# Fitting a minibinder to an archaeal Aha1-like domain

The surface this binder covers is a hollow lined with tryptophans and phenylalanines, lying between the target's strands and a helix, with lysines and glutamates around the rim. The target is an archaeal Activator of Hsp90 ATPase homologue 1/2-like C-terminal domain-containing protein, and the binder is a 64-residue helical miniprotein. All structures and binding outcomes here come from computation, not measurement.

Target sequence: MAMSRPNLELVETARDRITIVADFPQLSPALLFDFWTSIDLLKKWWPPAAELQPELGGTYHFSWPKQDWHLRGKFSMFDRGKTLGFTWKWDHESIDVTRVTLLFHPMPNGGTKLTLLHEGYSKNSEAKKTRDEHIEGWTFFLRKLQEQGQEPKSLPS

Starting binder: NFEELRAYFKAILRFLKEQDEEYYERFLKQFERLEKARRSGGSPFFILAIFTAMEEIFEDFLRR

Folding the sequences together gives this model.
């Protein structure tokens, strides 16, 4: 059983937008959605601490206690297994609020093809640098999320 | 706090230098990325990815 990493690709890069498409062959649309909206599942791949109201108009607060960093926003779209949208603002960052949209498309094998859109970056050089760095962050953490559909990092025998 | 985390990572570098050259070089590469990102005022999201990668390298070493 030879395993390759699931697909993850930067599809289009505009000055004010990130578009990433990533495959999750072992996570159904509903389960993958829960990895973004359930505190226990979020902690497996992304923030070590989270508080949220998982509903349209609900707020979230993700935090990294060791760094004393805080990410906050609210859900602007909330349709389990189909669409999740949320705003994005770090407490200490000067960059204006941005927005993330996730589109969950079912795959024939029961998995999910996720489209991530991160938008709202200003056109100044600071925002461009932040956008480019967010591509690196999303790439790294989406790879960690892809691992969650699998048992320990070794292949099963 | 950054300075405590930085001191912790520097201690890991010293330890790895004595233990395994390949893990030392992998960890050092990420530590240099971290320092560059910190000096340039890099995005928290990017810096967190680097922190997590460094922790994973060390955890992999401990399991080897």

The binder's third helix lies across the hollow. Its Phe45 sits among target Trp46, Trp88, Trp90, His134, Gly137, Trp138 and Phe141, with its Leu48 and Thr52 following on successive turns. Each round mutates the working design, the best binder so far, and is judged against it. All mutations are in the binder.

## Round 1

Changing Asn1 to Gln and Pro44 to Phe is expected to leave affinity about the same. Gln1 still hydrogen bonds to the backbone of target Lys66. At the start of the third helix, Phe44 meets target Trp69, Trp90 and Glu93 as proline did and adds a backbone hydrogen bond to Glu93, while binder Leu5 and Leu48 lose some packing. The starting sequence remains the working design.

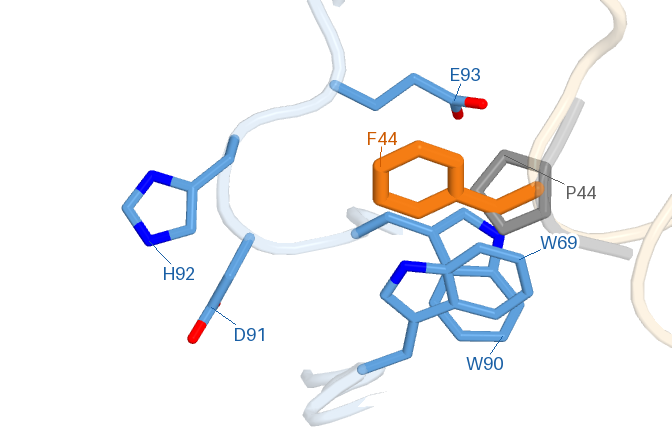
Pro44 to Phe beside target Trp69, Trp90 and Glu93, with the old side chain gray, the new one orange and target residues blue. These views use one predicted model apiece and draw its polar contacts as dashes; the discussion ignores those that don't recur across predictions.

## Round 2

Together, Pro44 to Ser, Phe45 to Tyr and Ala49 to Lys are expected to hurt badly, and they are dropped. Polar contacts actually increase: Ser44 hydrogen bonds to target His92 and Glu93, Tyr45 does so to target Trp46, and Lys49 forms a salt bridge with target Glu136. Binder Leu48, however, loses target Trp90. Burying a hydroxyl among aromatic rings may cost more than its hydrogen bond repays, though no mutation is tested alone.

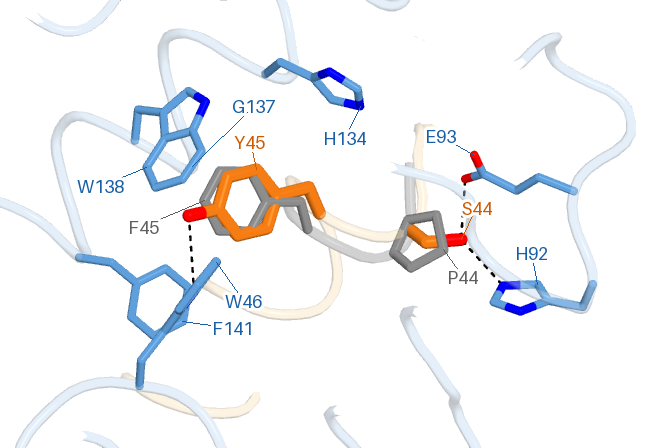
Phe45 to Tyr and Pro44 to Ser, with target Trp46, His92, Glu93 and Trp138.

## Round 3

Ser40 to Gln, Phe45 to Met and Thr52 to Trp are expected to reduce affinity sharply, so the working design stands. Gln40 gives up a backbone hydrogen bond to target Lys129. Met45 stays in the pocket but no longer reaches target Trp90 or His134, suggesting that a flexible chain fills it less well than a flat ring. Trp52 still lies against target Phe140 and Lys144, while binder Ala53 loses Phe140.

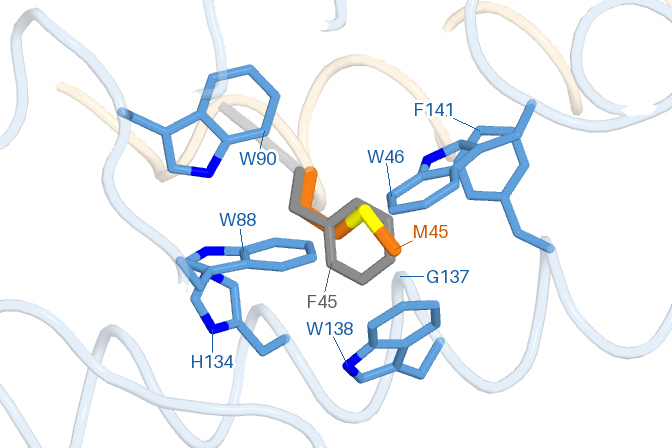
Phe45 to Met among target Trp46, Trp88, Trp90, His134 and Phe141.

## Round 4

With Phe2 to Leu and Leu5 to Arg, both in the first helix, little change in affinity is expected. Leu2 gains a contact with target Trp69. Arg5 rests against target Lys66 and Gln67 as leucine did, but brings a positive charge near the lysine. A small gain and a small repulsion may cancel, and neither mutation is kept.

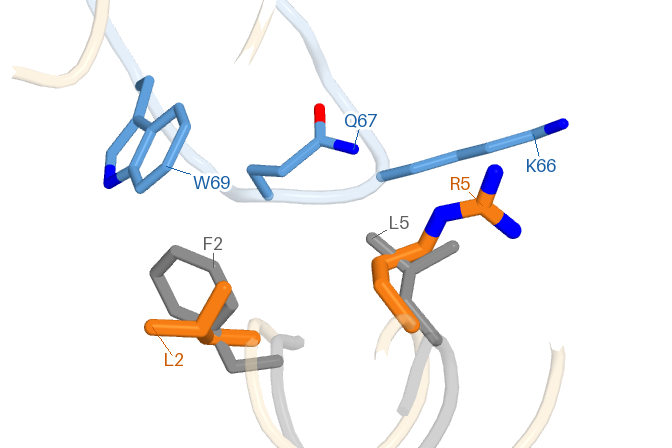
Leu5 to Arg and Phe2 to Leu near target Lys66, Gln67 and Trp69.

## Round 5

Pairing Ser40 to Ala with Leu48 to Lys is expected to hurt greatly, and the pair is discarded. Ala40 loses the backbone hydrogen bond to target Lys129. Lys48 retains leucine's contacts with target Trp64, Trp69 and Phe141 but not Gln67 or Trp90, and binder Leu5 and Thr52 also lose packing. The likely cost is stripping water from a charged group to place it among aromatic rings, with no acidic partner.

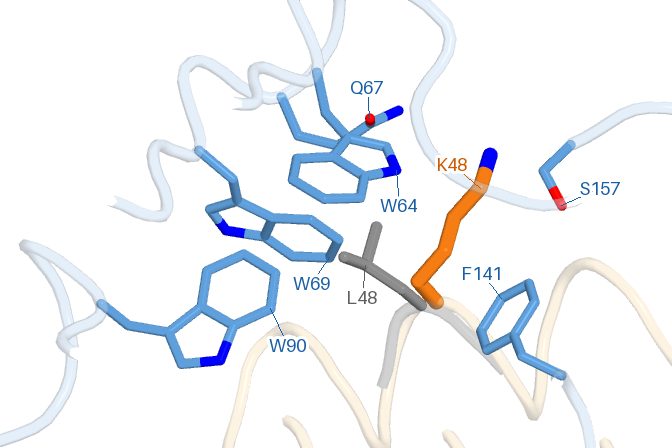
Leu48 to Lys, with target Trp64, Gln67, Trp69, Trp90 and Phe141.

## Round 6

Mutating Ser43 to Tyr, Pro44 to Asn and Phe45 to Ile is expected to reduce affinity severely. In the working design, which is retained, this stretch hydrogen bonds to target Glu133 and His134 and fills the aromatic pocket. The mutant cannot be placed reliably on the target, so there are no new contacts to interpret. Branched isoleucine may be a poor substitute for the ring, but its neighbours change too.

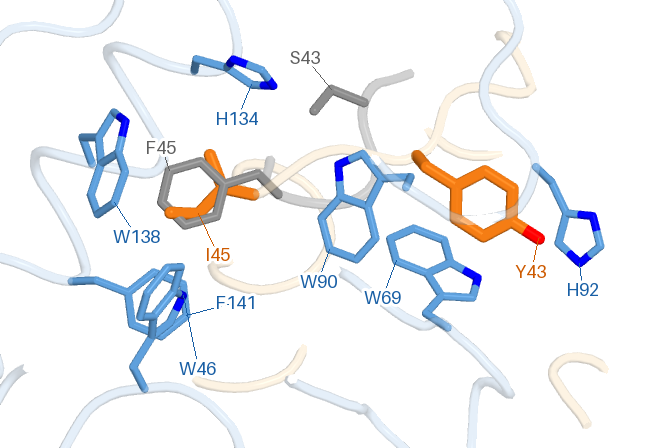
Phe45 to Ile and Ser43 to Tyr, with target Trp46, Trp90, His134 and Trp138.

## Round 7

Pro44 to Lys and Glu56 to Asp are expected to enhance affinity, and both enter the working design. Lys44 keeps the packing against target Trp69 and Trp90, hydrogen bonds to the backbone of target Asp91, and uses its own backbone to bond with target Glu93. Lysine plausibly suits this edge because its hydrocarbon stem can cover the rings while its amine reaches a polar loop. The shorter Asp56 preserves the salt bridge to target Lys144. Either mutation could contribute to the gain.

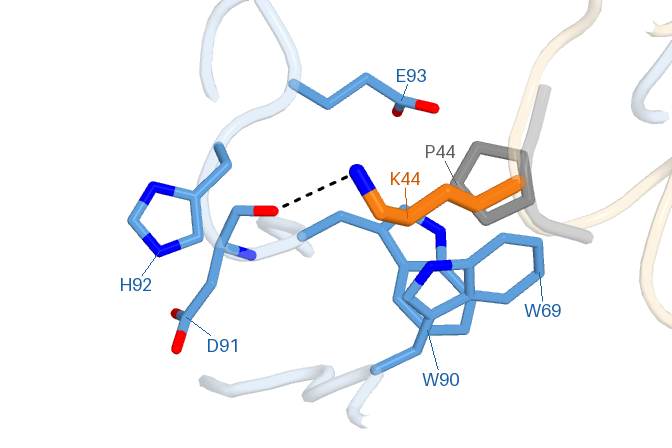
Pro44 to Lys beside target Trp69, Trp90, Asp91 and Glu93.

## Round 8

The combination of Arg33 to Lys, Ser43 to Phe and Thr52 to Ile is expected to neither help nor hurt, and is not adopted. Lys33, like arginine, only grazes target Glu136. In the loop before the third helix, Phe43 trades a side-chain hydrogen bond to target Glu133 for packing across target Glu93, Ile95, Lys129, Thr130 and Glu133. Ile52, branched like threonine, keeps target Phe140, Phe141 and Lys144. Covering more of the rim brings no evident reward here.

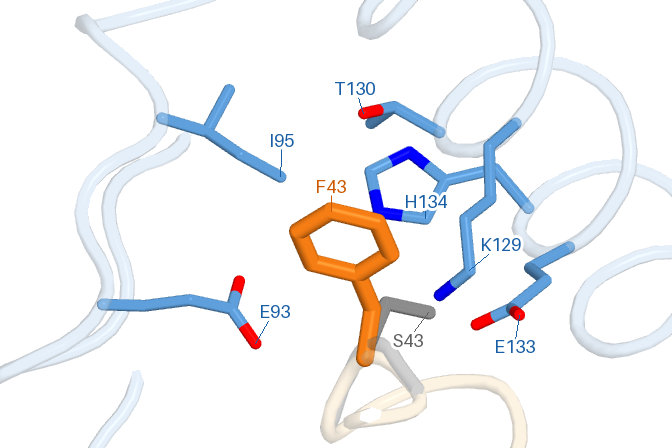
Ser43 to Phe, with target Glu93, Ile95, Lys129, Thr130 and Glu133.

## Round 9

Trimming Leu5 to Ala and Ser40 to Ala is expected to make little difference, and the working design is unchanged. Ala5 lets go of target Lys66 and Gln67, so that packing appears dispensable. Binder Leu48 also loses target Phe141, while Ala40 this time keeps its backbone hydrogen bond to target Lys129. Tolerance of Ala40 points toward Lys48 as the trouble in round 5, although the backgrounds differ.

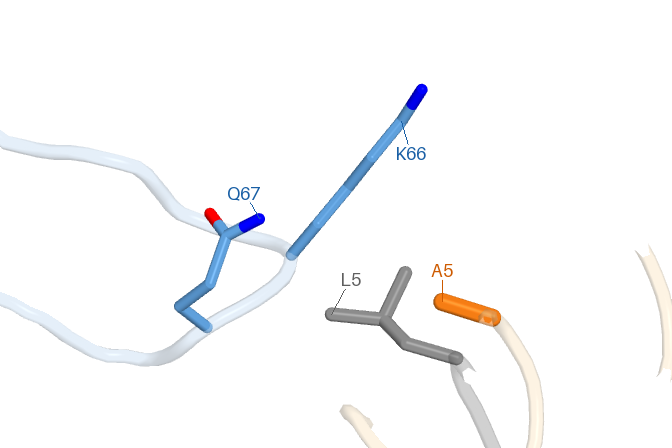
Leu5 to Ala next to target Lys66 and Gln67.

## Round 10

Leu48 to Trp, Thr52 to Gln and Asp56 to Phe are expected to reduce affinity and are set aside. Trp48 hydrogen bonds to the backbone of target Trp46 but loses Trp90. Gln52 hydrogen bonds to target Lys144, whereas Phe56 abandons the salt bridge to that lysine and finds no lasting partner. The lost charge pair, or the extra bulk in the hollow, may outweigh the gains, which include a salt bridge from binder Lys44 to target Glu93.

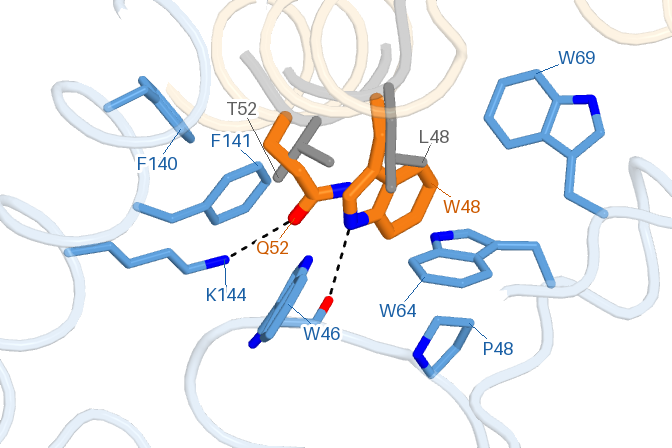
Leu48 to Trp and Thr52 to Gln, with target Trp46, Trp64, Trp69, Phe140 and Lys144.

## Round 11

Introducing Leu48 to Val, Phe51 to Met and Ala53 to His is expected to help, and all three join the working design. Val48 holds target Trp64, Trp69 and Phe141 without reaching Trp90. Met51 lies against target Gln67, where phenylalanine touched Trp69, and His53 keeps alanine's partner, target Phe140. The contacts do not readily explain the gain. Slimmer side chains at 48 and 51 may let the helix seat more comfortably, or histidine may offer Phe140 a broader face.

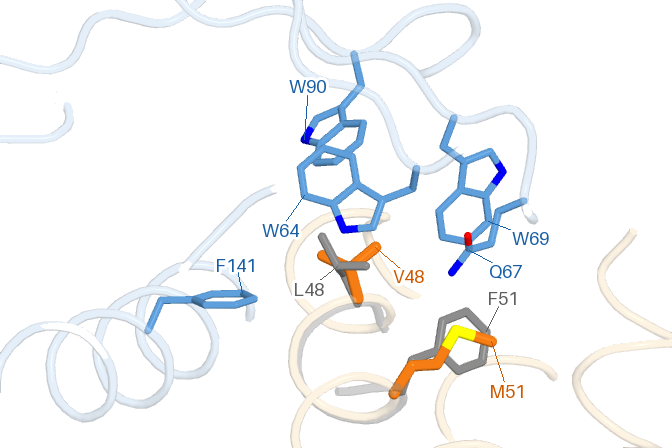
Leu48 to Val and Phe51 to Met among target Trp64, Gln67, Trp69, Trp90 and Phe141.

## Round 12

After Asn1 to Gly, Phe46 to Leu and Arg64 to Gln, expected affinity is essentially level, and none is carried forward. Gly1 keeps the bond to target Lys66, which runs between backbones and needs no side chain. Leu46 covers target Glu133 and Glu136 as phenylalanine did, suggesting that a ring is optional there. Binder position 64 has no stable contact in either form.

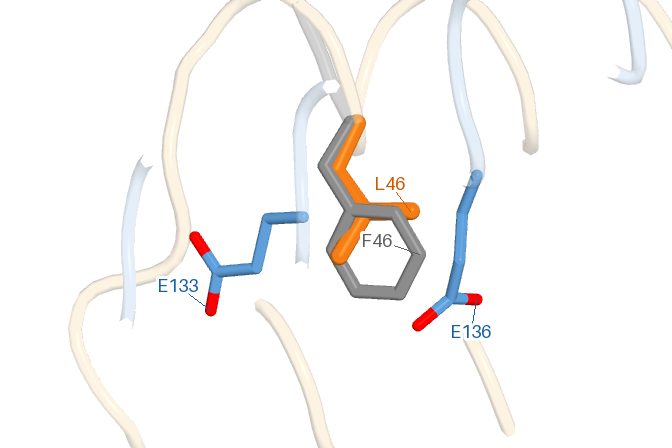
Phe46 to Leu beside target Glu133 and Glu136.

## Round 13

Leu5 to Ile with Gly41 to Ser is expected to be roughly neutral, so the working design stays. Ile5 takes over leucine's contacts with target Lys66 and Gln67, and loop position 41 only brushes target Lys129 either way. Binder Val48 picks up target Trp90 while binder Asn1 loses its bond to Lys66, shifts that seem small or offsetting.

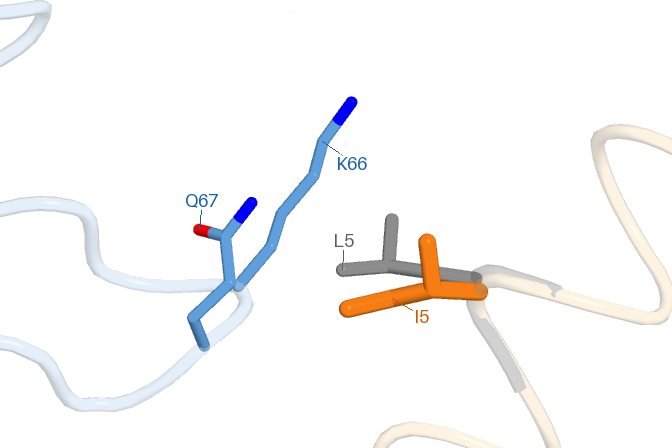
Leu5 to Ile next to target Lys66 and Gln67.

## Round 14

Taken together, Lys44 to Ile, Phe45 to Leu and Thr52 to Phe are expected to hurt heavily and are rejected. Ile44 still covers target Trp69 and Trp90 but has no amine to bond with target Asp91. Leu45 loses Trp90, as methionine did, again suggesting that an aliphatic chain underfills the pocket. Phe52 keeps threonine's partners, though its bulk could add to the penalty.

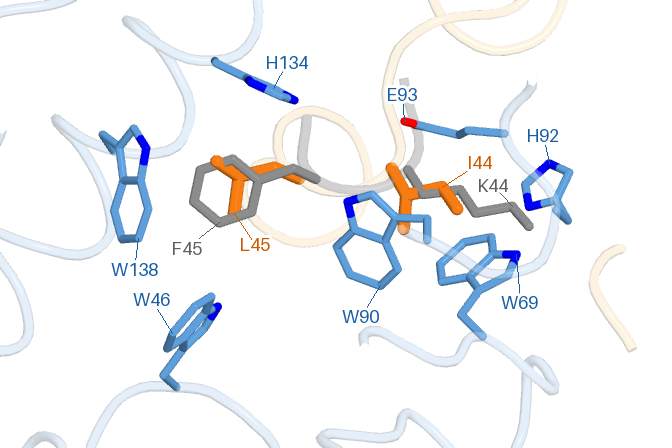
Phe45 to Leu and Lys44 to Ile, with target Trp46, Trp69, Trp90 and Glu93.

## Round 15

From Leu5 to Trp, Phe45 to Ser and Val48 to Gln, a large reduction in affinity is expected, and the working design is kept. No dependable bound arrangement emerges for this mutant. Phe45 and Val48 had supplied nonpolar surface to the target's aromatic lining, and making both polar probably removes much of the drive to associate. The part played by Trp5 cannot be separated.

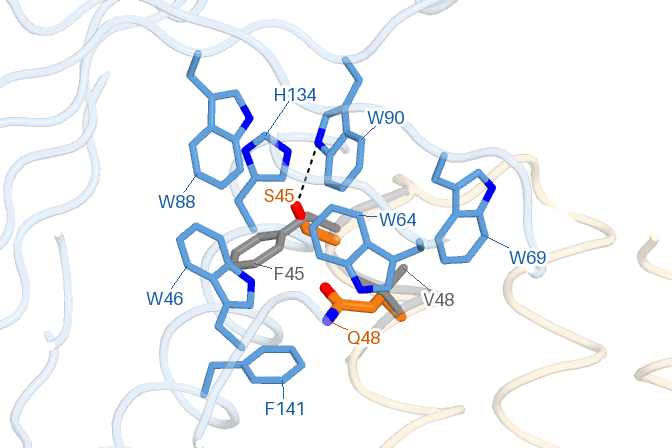
Phe45 to Ser and Val48 to Gln, with target Trp46, Trp64, Trp69, Trp88 and Trp90.

## Round 16

Gly42 to Gln and Thr52 to Met are expected to reduce affinity steeply, and neither is retained. Gln42 gains a hydrogen bond to target Glu133, and Met52 adds target Trp45 to threonine's partners, but binder Ser40 loses its bond to target Lys129. These contacts hardly account for so large an effect. The loop may need glycine's backbone freedom, or a long side chain at 52 may crowd the interface.

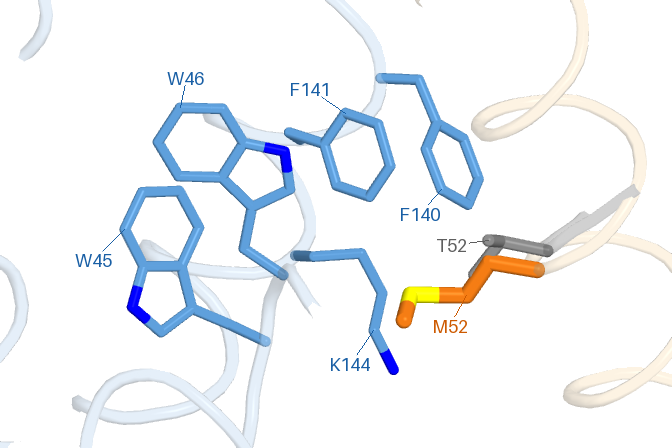
Thr52 to Met among target Trp45, Trp46, Phe140, Phe141 and Lys144.

## Round 17

Switching Tyr8 to Glu and Arg63 to Asn is expected to leave affinity much as it is, and the pair is not taken up. Neither original residue engages the target consistently. Glu8 only skims target Lys66, and Asn63, at the far end of the third helix, remains clear of the interface.

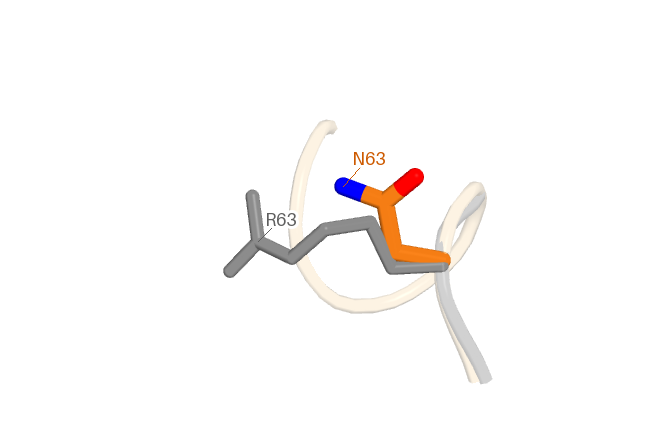
Arg63 to Asn, with no target residue near enough to be drawn.

## The resulting design

The best design overall is the one from round 11, carrying Pro44 to Lys, Leu48 to Val, Phe51 to Met, Ala53 to His and Glu56 to Asp. It is expected to bind better than the start, and its interface is modelled with confidence.

Final binder: NFEELRAYFKAILRFLKEQDEEYYERFLKQFERLEKARRSGGSKFFIVAIMTHMEDIFEDFLRR

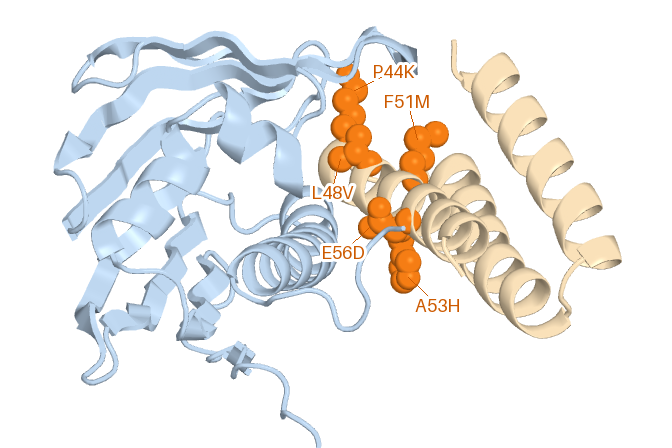
The whole final complex, with the target pale blue, the binder pale orange and side chains that differ from the start as orange spheres.

## What this target wants

The predictions favor a helix that sets nonpolar side chains into the aromatic hollow and polar groups at its edges. Since mutations always came in groups, the preferences at single positions are inferences.

Binder Phe45 appears to be the anchor: every design with tyrosine, methionine, isoleucine, leucine or serine there fares far worse. At binder position 48, the predictions favor a modest aliphatic residue, valine or leucine, over lysine, glutamine or tryptophan. At 52 they favor compact, branched threonine or isoleucine over longer or aromatic side chains.

Around this core, the favored binder has Lys44 reaching across target Trp69 and Trp90 to the backbone of Asp91, and an acid at 56 paired with target Lys144. Its Met51 and His53 rest against target Gln67 and Phe140, and its Gly42 is safest left alone. The binder's termini, the tested first-helix sites and position 46 accept substitutions with little predicted effect. Above all, the predictions argue against giving up a snug nonpolar fit in the hollow for extra hydrogen bonds, charge or bulk.